A methionine halfway along a helix is the most distinctive residue of this site, because it sits in a long row of other methionines and gives a binder a flexible, greasy surface to cover. The target is a small heat shock protein, and the binder is a minibinder of 81 residues.

Target sequence: MTMFEKRRLMAEKMMEDMIKNMREMQKEFEKKISEYTENIPEKLNMDVIETDDQIIIKTDLPGVKKEDINIELTENTISISAVFEEEVEVQEANFVKKERKYGEARREMRLPEKIKVEEARAKFENGVLTVELPKVEVKKKQVLKVE
Starting binder sequence: MSERQRRFARELAEIARSQADLAKMRIFLSLIDDDRVRALRDQMGRERDFAAALPVTDDTRTAIRFFTSFHAEAEAELARR

That methionine is the target's Met18. Met14, Met15, Met22 and Met25 flank it, with Ile19, Phe29 and Ile33 adding more nonpolar surface. Charged and polar groups border this strip: Glu12, Arg23, Gln26, Glu28 and Lys32. The binder covers it with four helices. From helix 1, Phe8, Leu12 and Ile15 reach the greasy row; helix 2 offers Ile27, Phe28 and Leu31; helix 3 offers Leu40, Met44 and Phe50; helix 4 offers Phe66, Phe67 and Phe70. All structures and binding outcomes here are computed, not measured, so experiments could disagree with them.

The starting binder is the first reference. Each variant is built on the current reference and compared with it.

Glu47 to Phe is worth a look, because it is predicted to leave binding to the target about where it was. Glu47, in helix 3 of the binder, rests against the target's Met18. Phe47 keeps that contact and adds Asn21 and Met22. The broader aromatic surface probably suits the methionines, but the extra contacts bring no clear predicted gain. The reference stays as it is.

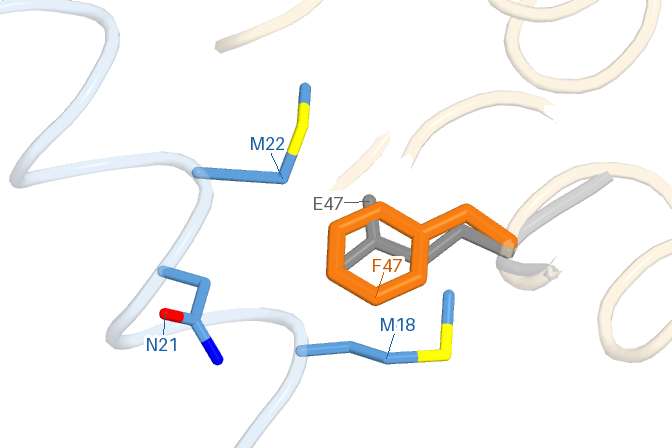
Glu47 to Phe in close-up, with the old side chain in gray, the new one in orange and the target's Met18, Asn21 and Met22 in blue. Only one of the repeated predictions is pictured each time, with dashes for its possible hydrogen bonds; only those that persist from model to model count as bonds in the text.

In terms of binding the target, Phe8 to Arg, Phe28 to Tyr and Arg36 to Gln together presumably make the binder far inferior to the reference. In the reference, Phe8 of helix 1 covers the target's Met15, Met18 and Ile19, Phe28 of helix 2 lies against Glu28, Phe29 and Lys32, and Arg36 of helix 3 forms a salt bridge with Glu28. With the three mutations, the model finds no docking it trusts, so no new contacts can be read. A charged Arg8 is likely a poor match for that nonpolar patch, though the blame cannot be divided. The reference is unchanged.

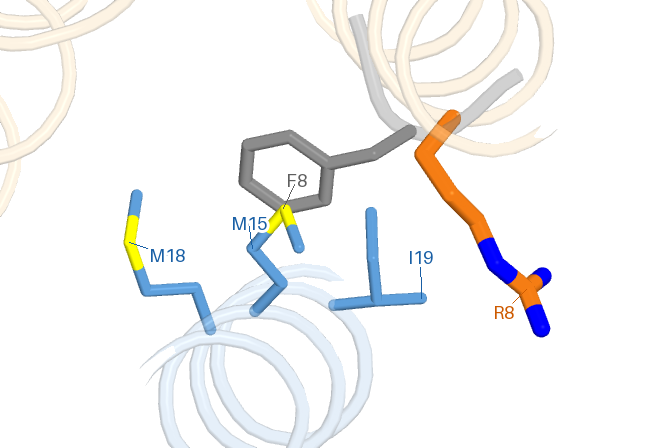
Phe8 to Arg in close-up, with the target's Met15, Met18 and Ile19.

Here is the call for Phe8 to Leu, Leu31 to Phe and Phe67 to Pro: predicted binding is far down. Leu8 still touches the target's Met15 and Ile19, and now Glu12 and Glu16, but not Met18. In helix 2, Phe31 keeps Tyr36 and loses Lys32. In helix 4, Pro67 drops Phe67's contact with Met22. The binder also shifts on the target, loosening contacts from Ile15, Gln19 and Leu40. Losing an aromatic side chain at position 67 may contribute, but no mutation is isolated. This variant is set aside.

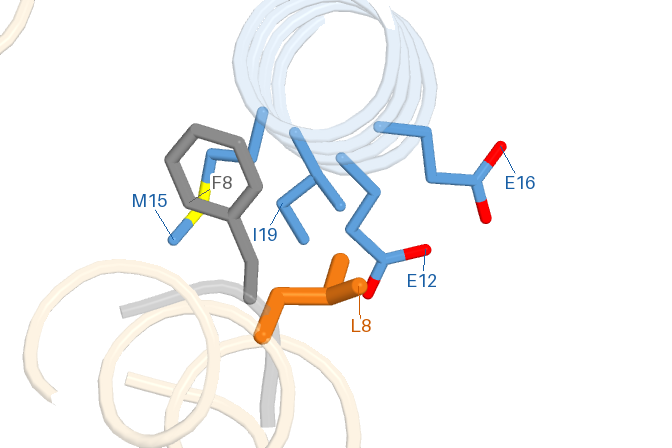
Phe8 to Leu in close-up, with the target's Glu12, Met15, Glu16 and Ile19.

The binder bearing Leu40 to Phe is predicted to engage the target far less tightly than the reference does. Leu40, in helix 3, sits against the target's Met25, and Phe40 touches the same residue. Around it, however, the binder shifts: Ile15 and Gln19 lose Gln26, and Phe66 loses Met22, while the binder's own Met25 gains the target's Phe29. The likely reason is size, with the bulkier ring disturbing its surroundings. Leu40 is kept.

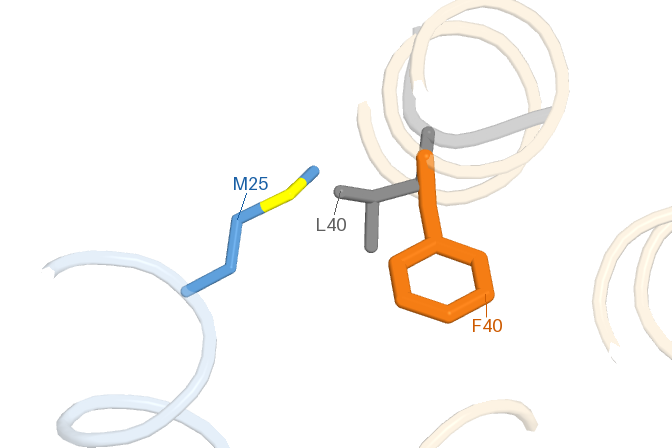
Leu40 to Phe in close-up, with the target's Met25.

Probably, Gln5 to Met leaves the binder binding the target about as tightly. Gln5 lies near the start of helix 1, against the target's Met15. Met5 holds no lasting contact there, although the binder shifts a little and Leu12 picks up Met18. That gain may offset the loss. The reference keeps Gln5.

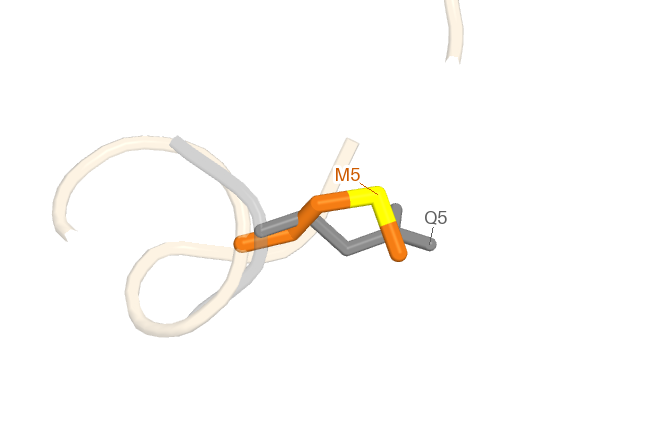
Gln5 to Met in close-up, with no target residue near enough to be drawn.

Gln19 to Met is worth a look, because it is predicted to improve binding to the target. Gln19, further along helix 1, touches the target's Gln26 and Phe29. Met19 keeps both and adds Met25. As this is a single mutation, the predicted gain belongs to it, and the likely reason is polarity: a nonpolar side chain suits Met25 and Phe29 better than an amide does. This variant becomes the new reference.

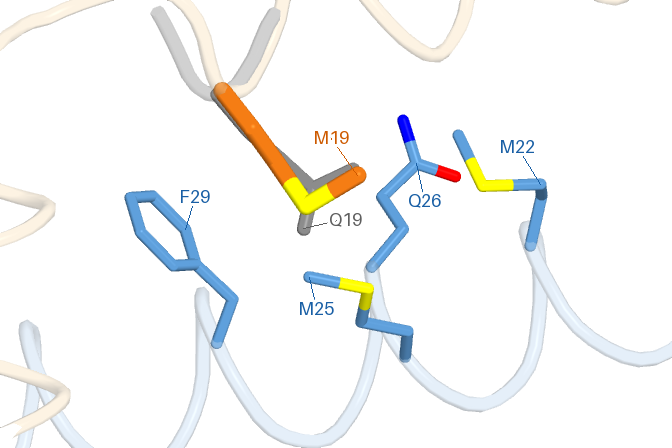
Gln19 to Met in close-up, with the target's Met22, Met25, Gln26 and Phe29.

In terms of binding the target, Ser18 to Thr, Phe28 to Asn and Phe70 to Val together presumably make the binder far inferior to the reference. Ser18 of helix 1 hydrogen-bonds to the target's Gln26; Thr18 touches Met25 instead. Asn28 leaves Glu28, Phe29 and Lys32 and only grazes Ala11. In helix 4, Val70 loses Phe70's contact with Met25. The binder docks differently altogether. Swapping two aromatic side chains for smaller ones probably weakens its grip, but the three effects cannot be separated. The reference stands.

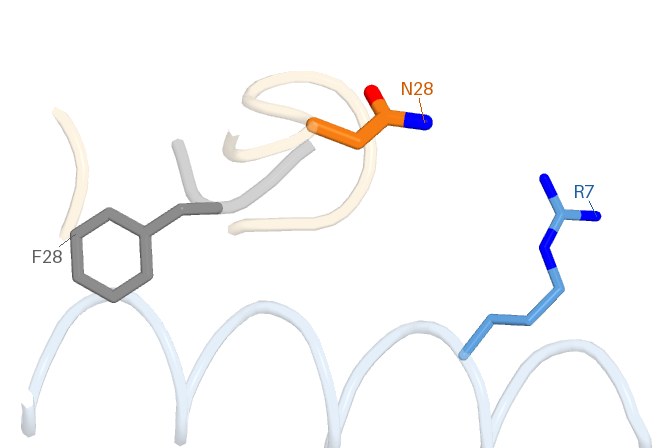
Phe28 to Asn in close-up, with the target's Arg7.

Here is the call for Asp34 to Ser, Glu47 to Tyr and Ala63 to Leu: predicted binding is up. Positions 34, in helix 3, and 63, in helix 4, touch nothing on the target before or after. Glu47 touches the target's Met18 and Met22; Tyr47 keeps both, reaches Met14 and hydrogen-bonds to Asn21. Ser2 also gains a hydrogen bond to Glu12. Tyrosine may suit this spot because it pairs an aromatic ring with a polar hydroxyl, but the gain belongs to the trio, not to Tyr47 alone. All three mutations carry forward in the new reference.

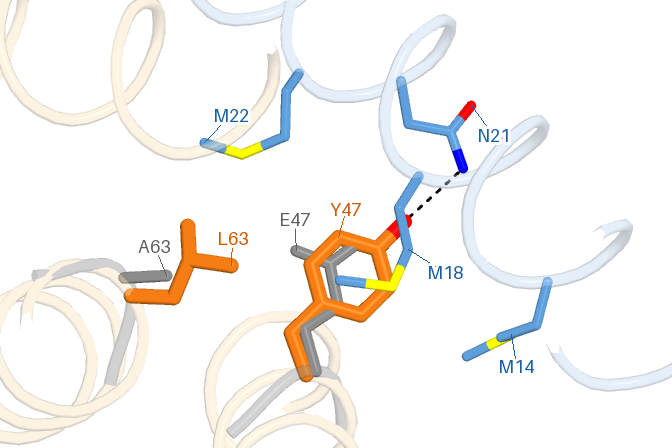
Glu47 to Tyr and Ala63 to Leu in close-up, with the target's Met14, Met18, Asn21 and Met22.

The binder bearing Leu12 to Ile, Phe28 to Arg and Arg80 to Tyr is predicted to engage the target far less tightly than the reference does. Ile12 keeps Leu12's contacts with the target's Met18, Ile19 and Met22 and adds Met15. Arg28 holds Phe29 and gains Ile33, but leaves Glu28 and Lys32. In helix 4, Arg80 sits near the like-charged Arg110, and Tyr80 makes no lasting contact. Trading an aromatic ring for a charge beside Phe29 is a plausible cost, though the mutations come as a set. None is kept.

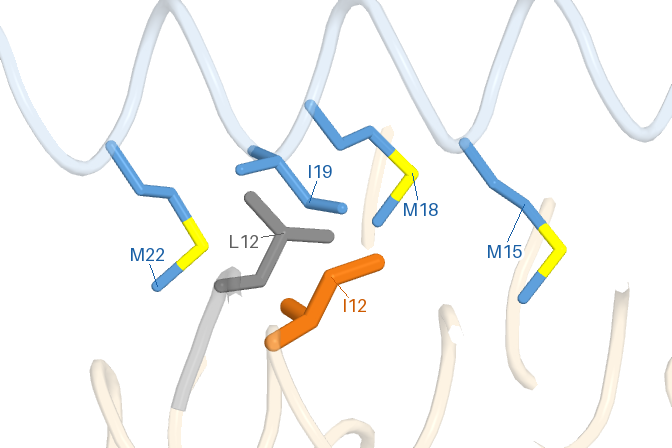
Leu12 to Ile in close-up, with the target's Met15, Met18, Ile19 and Met22.

Probably, Leu12 to Ile, Ile27 to Leu and Leu31 to Phe together leave the binder binding the target less tightly. Ile12 again adds Met15 to its contacts. In helix 2, Leu27 keeps the target's Ile33 but swaps Tyr36 for Tyr102, while Phe31 keeps Tyr36 but swaps Lys32 for Lys101. Ile32 also loses Lys32. These contacts are mostly exchanged rather than lost, so they do not clearly explain the result. The reference remains.

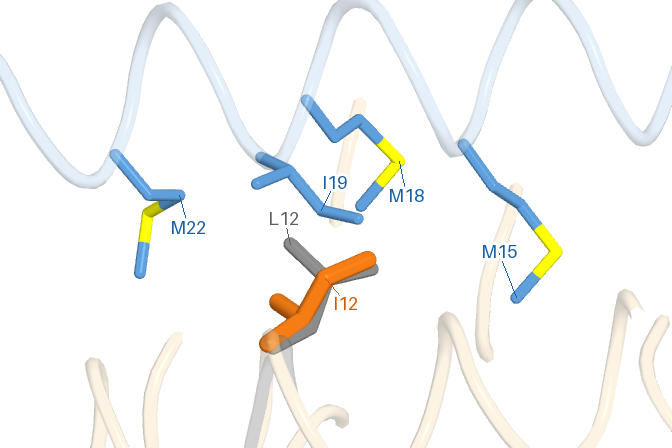
Leu12 to Ile, from the variant that also changes Ile27 and Leu31, in close-up with the target's Met15, Met18, Ile19 and Met22.

Arg26 to Ile is worth a look, because it is predicted to impair binding to the target severely. Arg26, in helix 2, forms salt bridges with the target's Glu50 and Glu113, hydrogen-bonds to the backbone of Pro112 and lies against Pro112 and Glu113. With Ile26, the model no longer settles on a trustworthy docking. Isoleucine has no charge to offer two glutamates, which is the likely reason. Arg26 stays.

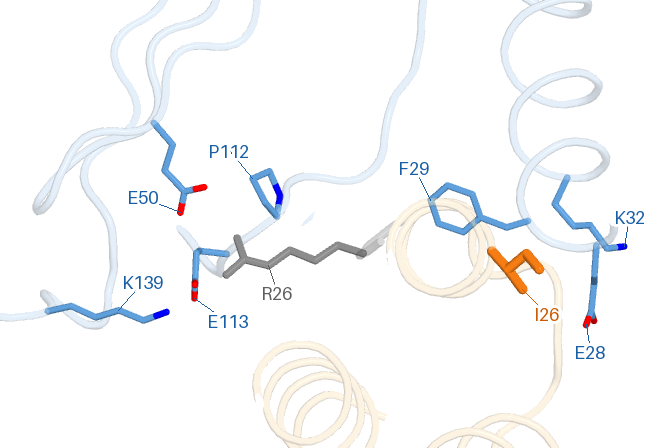
Arg26 to Ile in close-up, with the target's Glu28, Phe29, Lys32, Glu50, Pro112, Glu113 and Lys139.

In terms of binding the target, Gln5 to His, Gln43 to Asn and Met44 to Phe together presumably make the binder inferior to the reference. His5 still touches the target's Met15. In helix 3, Asn43 loses a faint contact with Asn21, while Phe44 keeps Met25 and gains Met22. Elsewhere Tyr47 loses Met22, and Ser2 loses its hydrogen bond to Glu12. A bulkier Phe44 may crowd its neighbors, but the set does not show which mutation matters. The reference is unchanged.

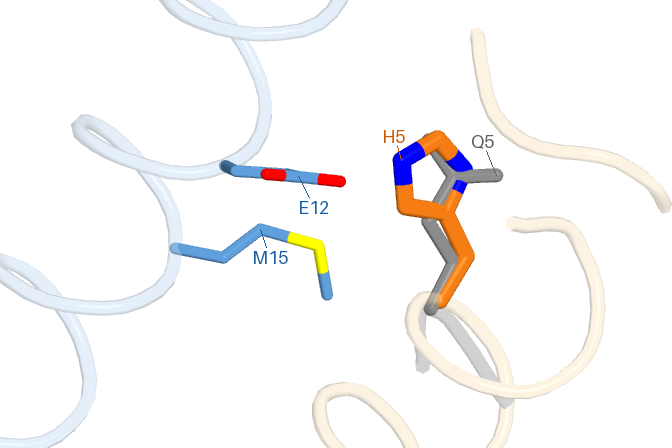
Gln5 to His in close-up, with the target's Glu12 and Met15.

Here is the call for Glu77 to Ile: predicted binding is about flat. Glu77, in helix 4, only brushes the target's Arg110, and Ile77 makes no lasting contact. Opposite charges could attract here, but so slight a contact probably contributes little. Glu77 remains.

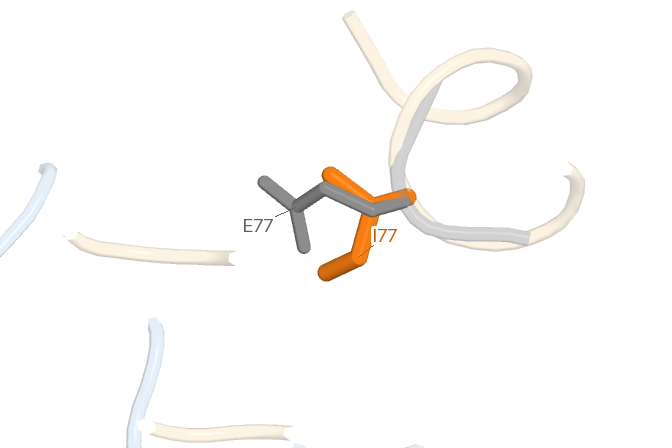
Glu77 to Ile in close-up, with no target residue near enough to be drawn.

The binder bearing Arg4 to Gln is predicted to engage the target about as tightly as the reference does. Arg4, in helix 1, lies against the target's Glu12 and forms a salt bridge with it. Gln4 has no charge, so the salt bridge goes, but the contact stays. That salt bridge probably adds little to the predicted binding. The reference keeps Arg4.

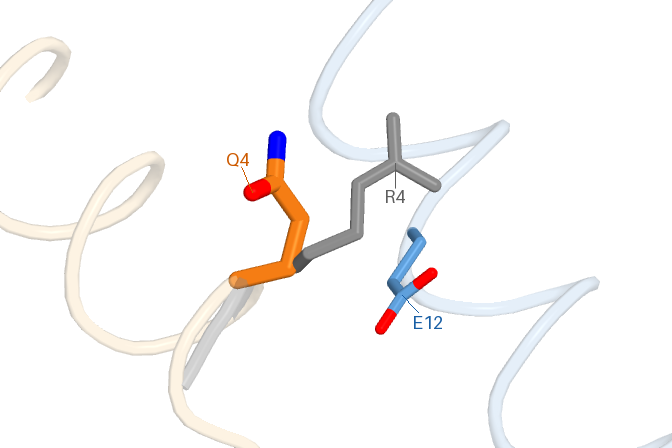
Arg4 to Gln in close-up, with the target's Glu12.

Probably, Phe67 to Tyr leaves the binder binding the target about as tightly. Phe67, in helix 4, covers the target's Met18 and Met22, and Tyr67 touches the same pair. The aromatic ring is retained, which likely explains the small effect. Phe67 stays in the reference.

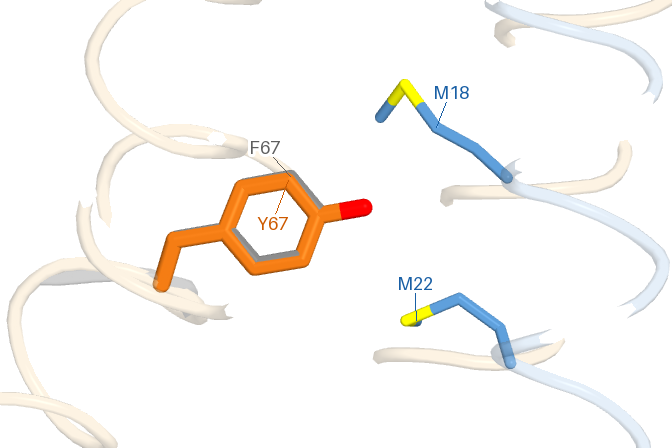
Phe67 to Tyr in close-up, with the target's Met18 and Met22.

Leu12 to Met, Met19 to Phe and Ser30 to Gln are worth a look, because together they are predicted to impair binding to the target. Met12 keeps all of Leu12's contacts, and Phe19 keeps those of Met19 while adding the target's Met22. In helix 2, Gln30 loses Ser30's contact with Arg110. Phe8 regains Met18 but gives up Glu12 and Glu16, and Ser2 loses its hydrogen bond to Glu12. The contacts do not settle which mutation is costly. The reference holds.

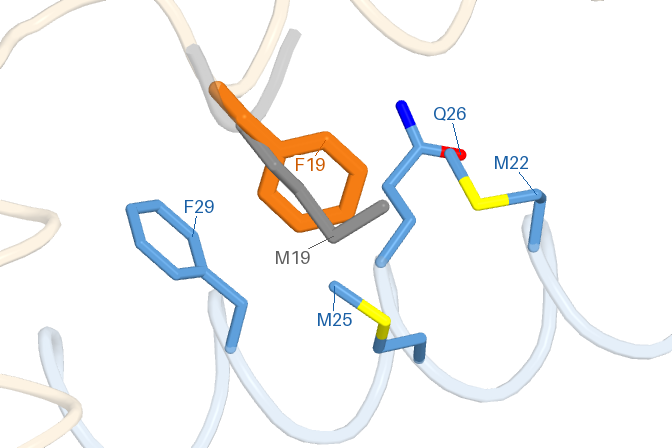
Met19 to Phe in close-up, with the target's Met22, Met25, Gln26 and Phe29.

The best design overall is therefore the reference carrying Gln19 to Met, Asp34 to Ser, Glu47 to Tyr and Ala63 to Leu. It is predicted to bind far better than the starting binder.

Final binder sequence: MSERQRRFARELAEIARSMADLAKMRIFLSLIDSDRVRALRDQMGRYRDFAAALPVTDDTRTLIRFFTSFHAEAEAELARR

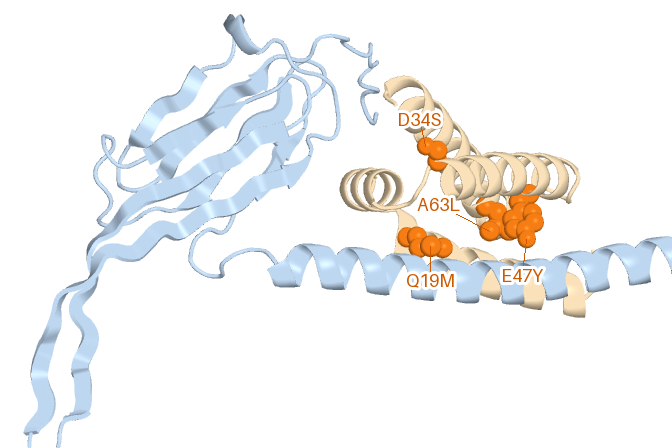
The whole final complex, with the target in pale blue, the binder in pale orange and the side chains that differ from the start as orange spheres.

What this target wants, as far as the predictions go, is a nonpolar face along its methionine row, held in place by a well-matched charge at the edge. The clearest evidence comes from single mutations. At position 19 the predictions favor methionine over glutamine, at 40 leucine over phenylalanine, and at 26 arginine over isoleucine, to meet Glu50 and Glu113. Position 47 favors tyrosine, although that gain arrives with two other mutations, and phenylalanine alone changes little there.

Other preferences are less certain. Phe8, Leu12, Phe28 and Leu31 are best left alone, since every variant that changes them is predicted to do worse, but always with several mutations at once. Position 67 accepts either phenylalanine or tyrosine, while proline appears only in a failing set. Positions 4 and 77 tolerate the single changes tried, and position 5 accepts methionine. What to avoid is losing the charge at 26 or adding bulk at 40, and, more tentatively, placing polar or charged side chains at 8 and 28. Added contacts alone are a poor guide, because several variants gain them without any predicted benefit.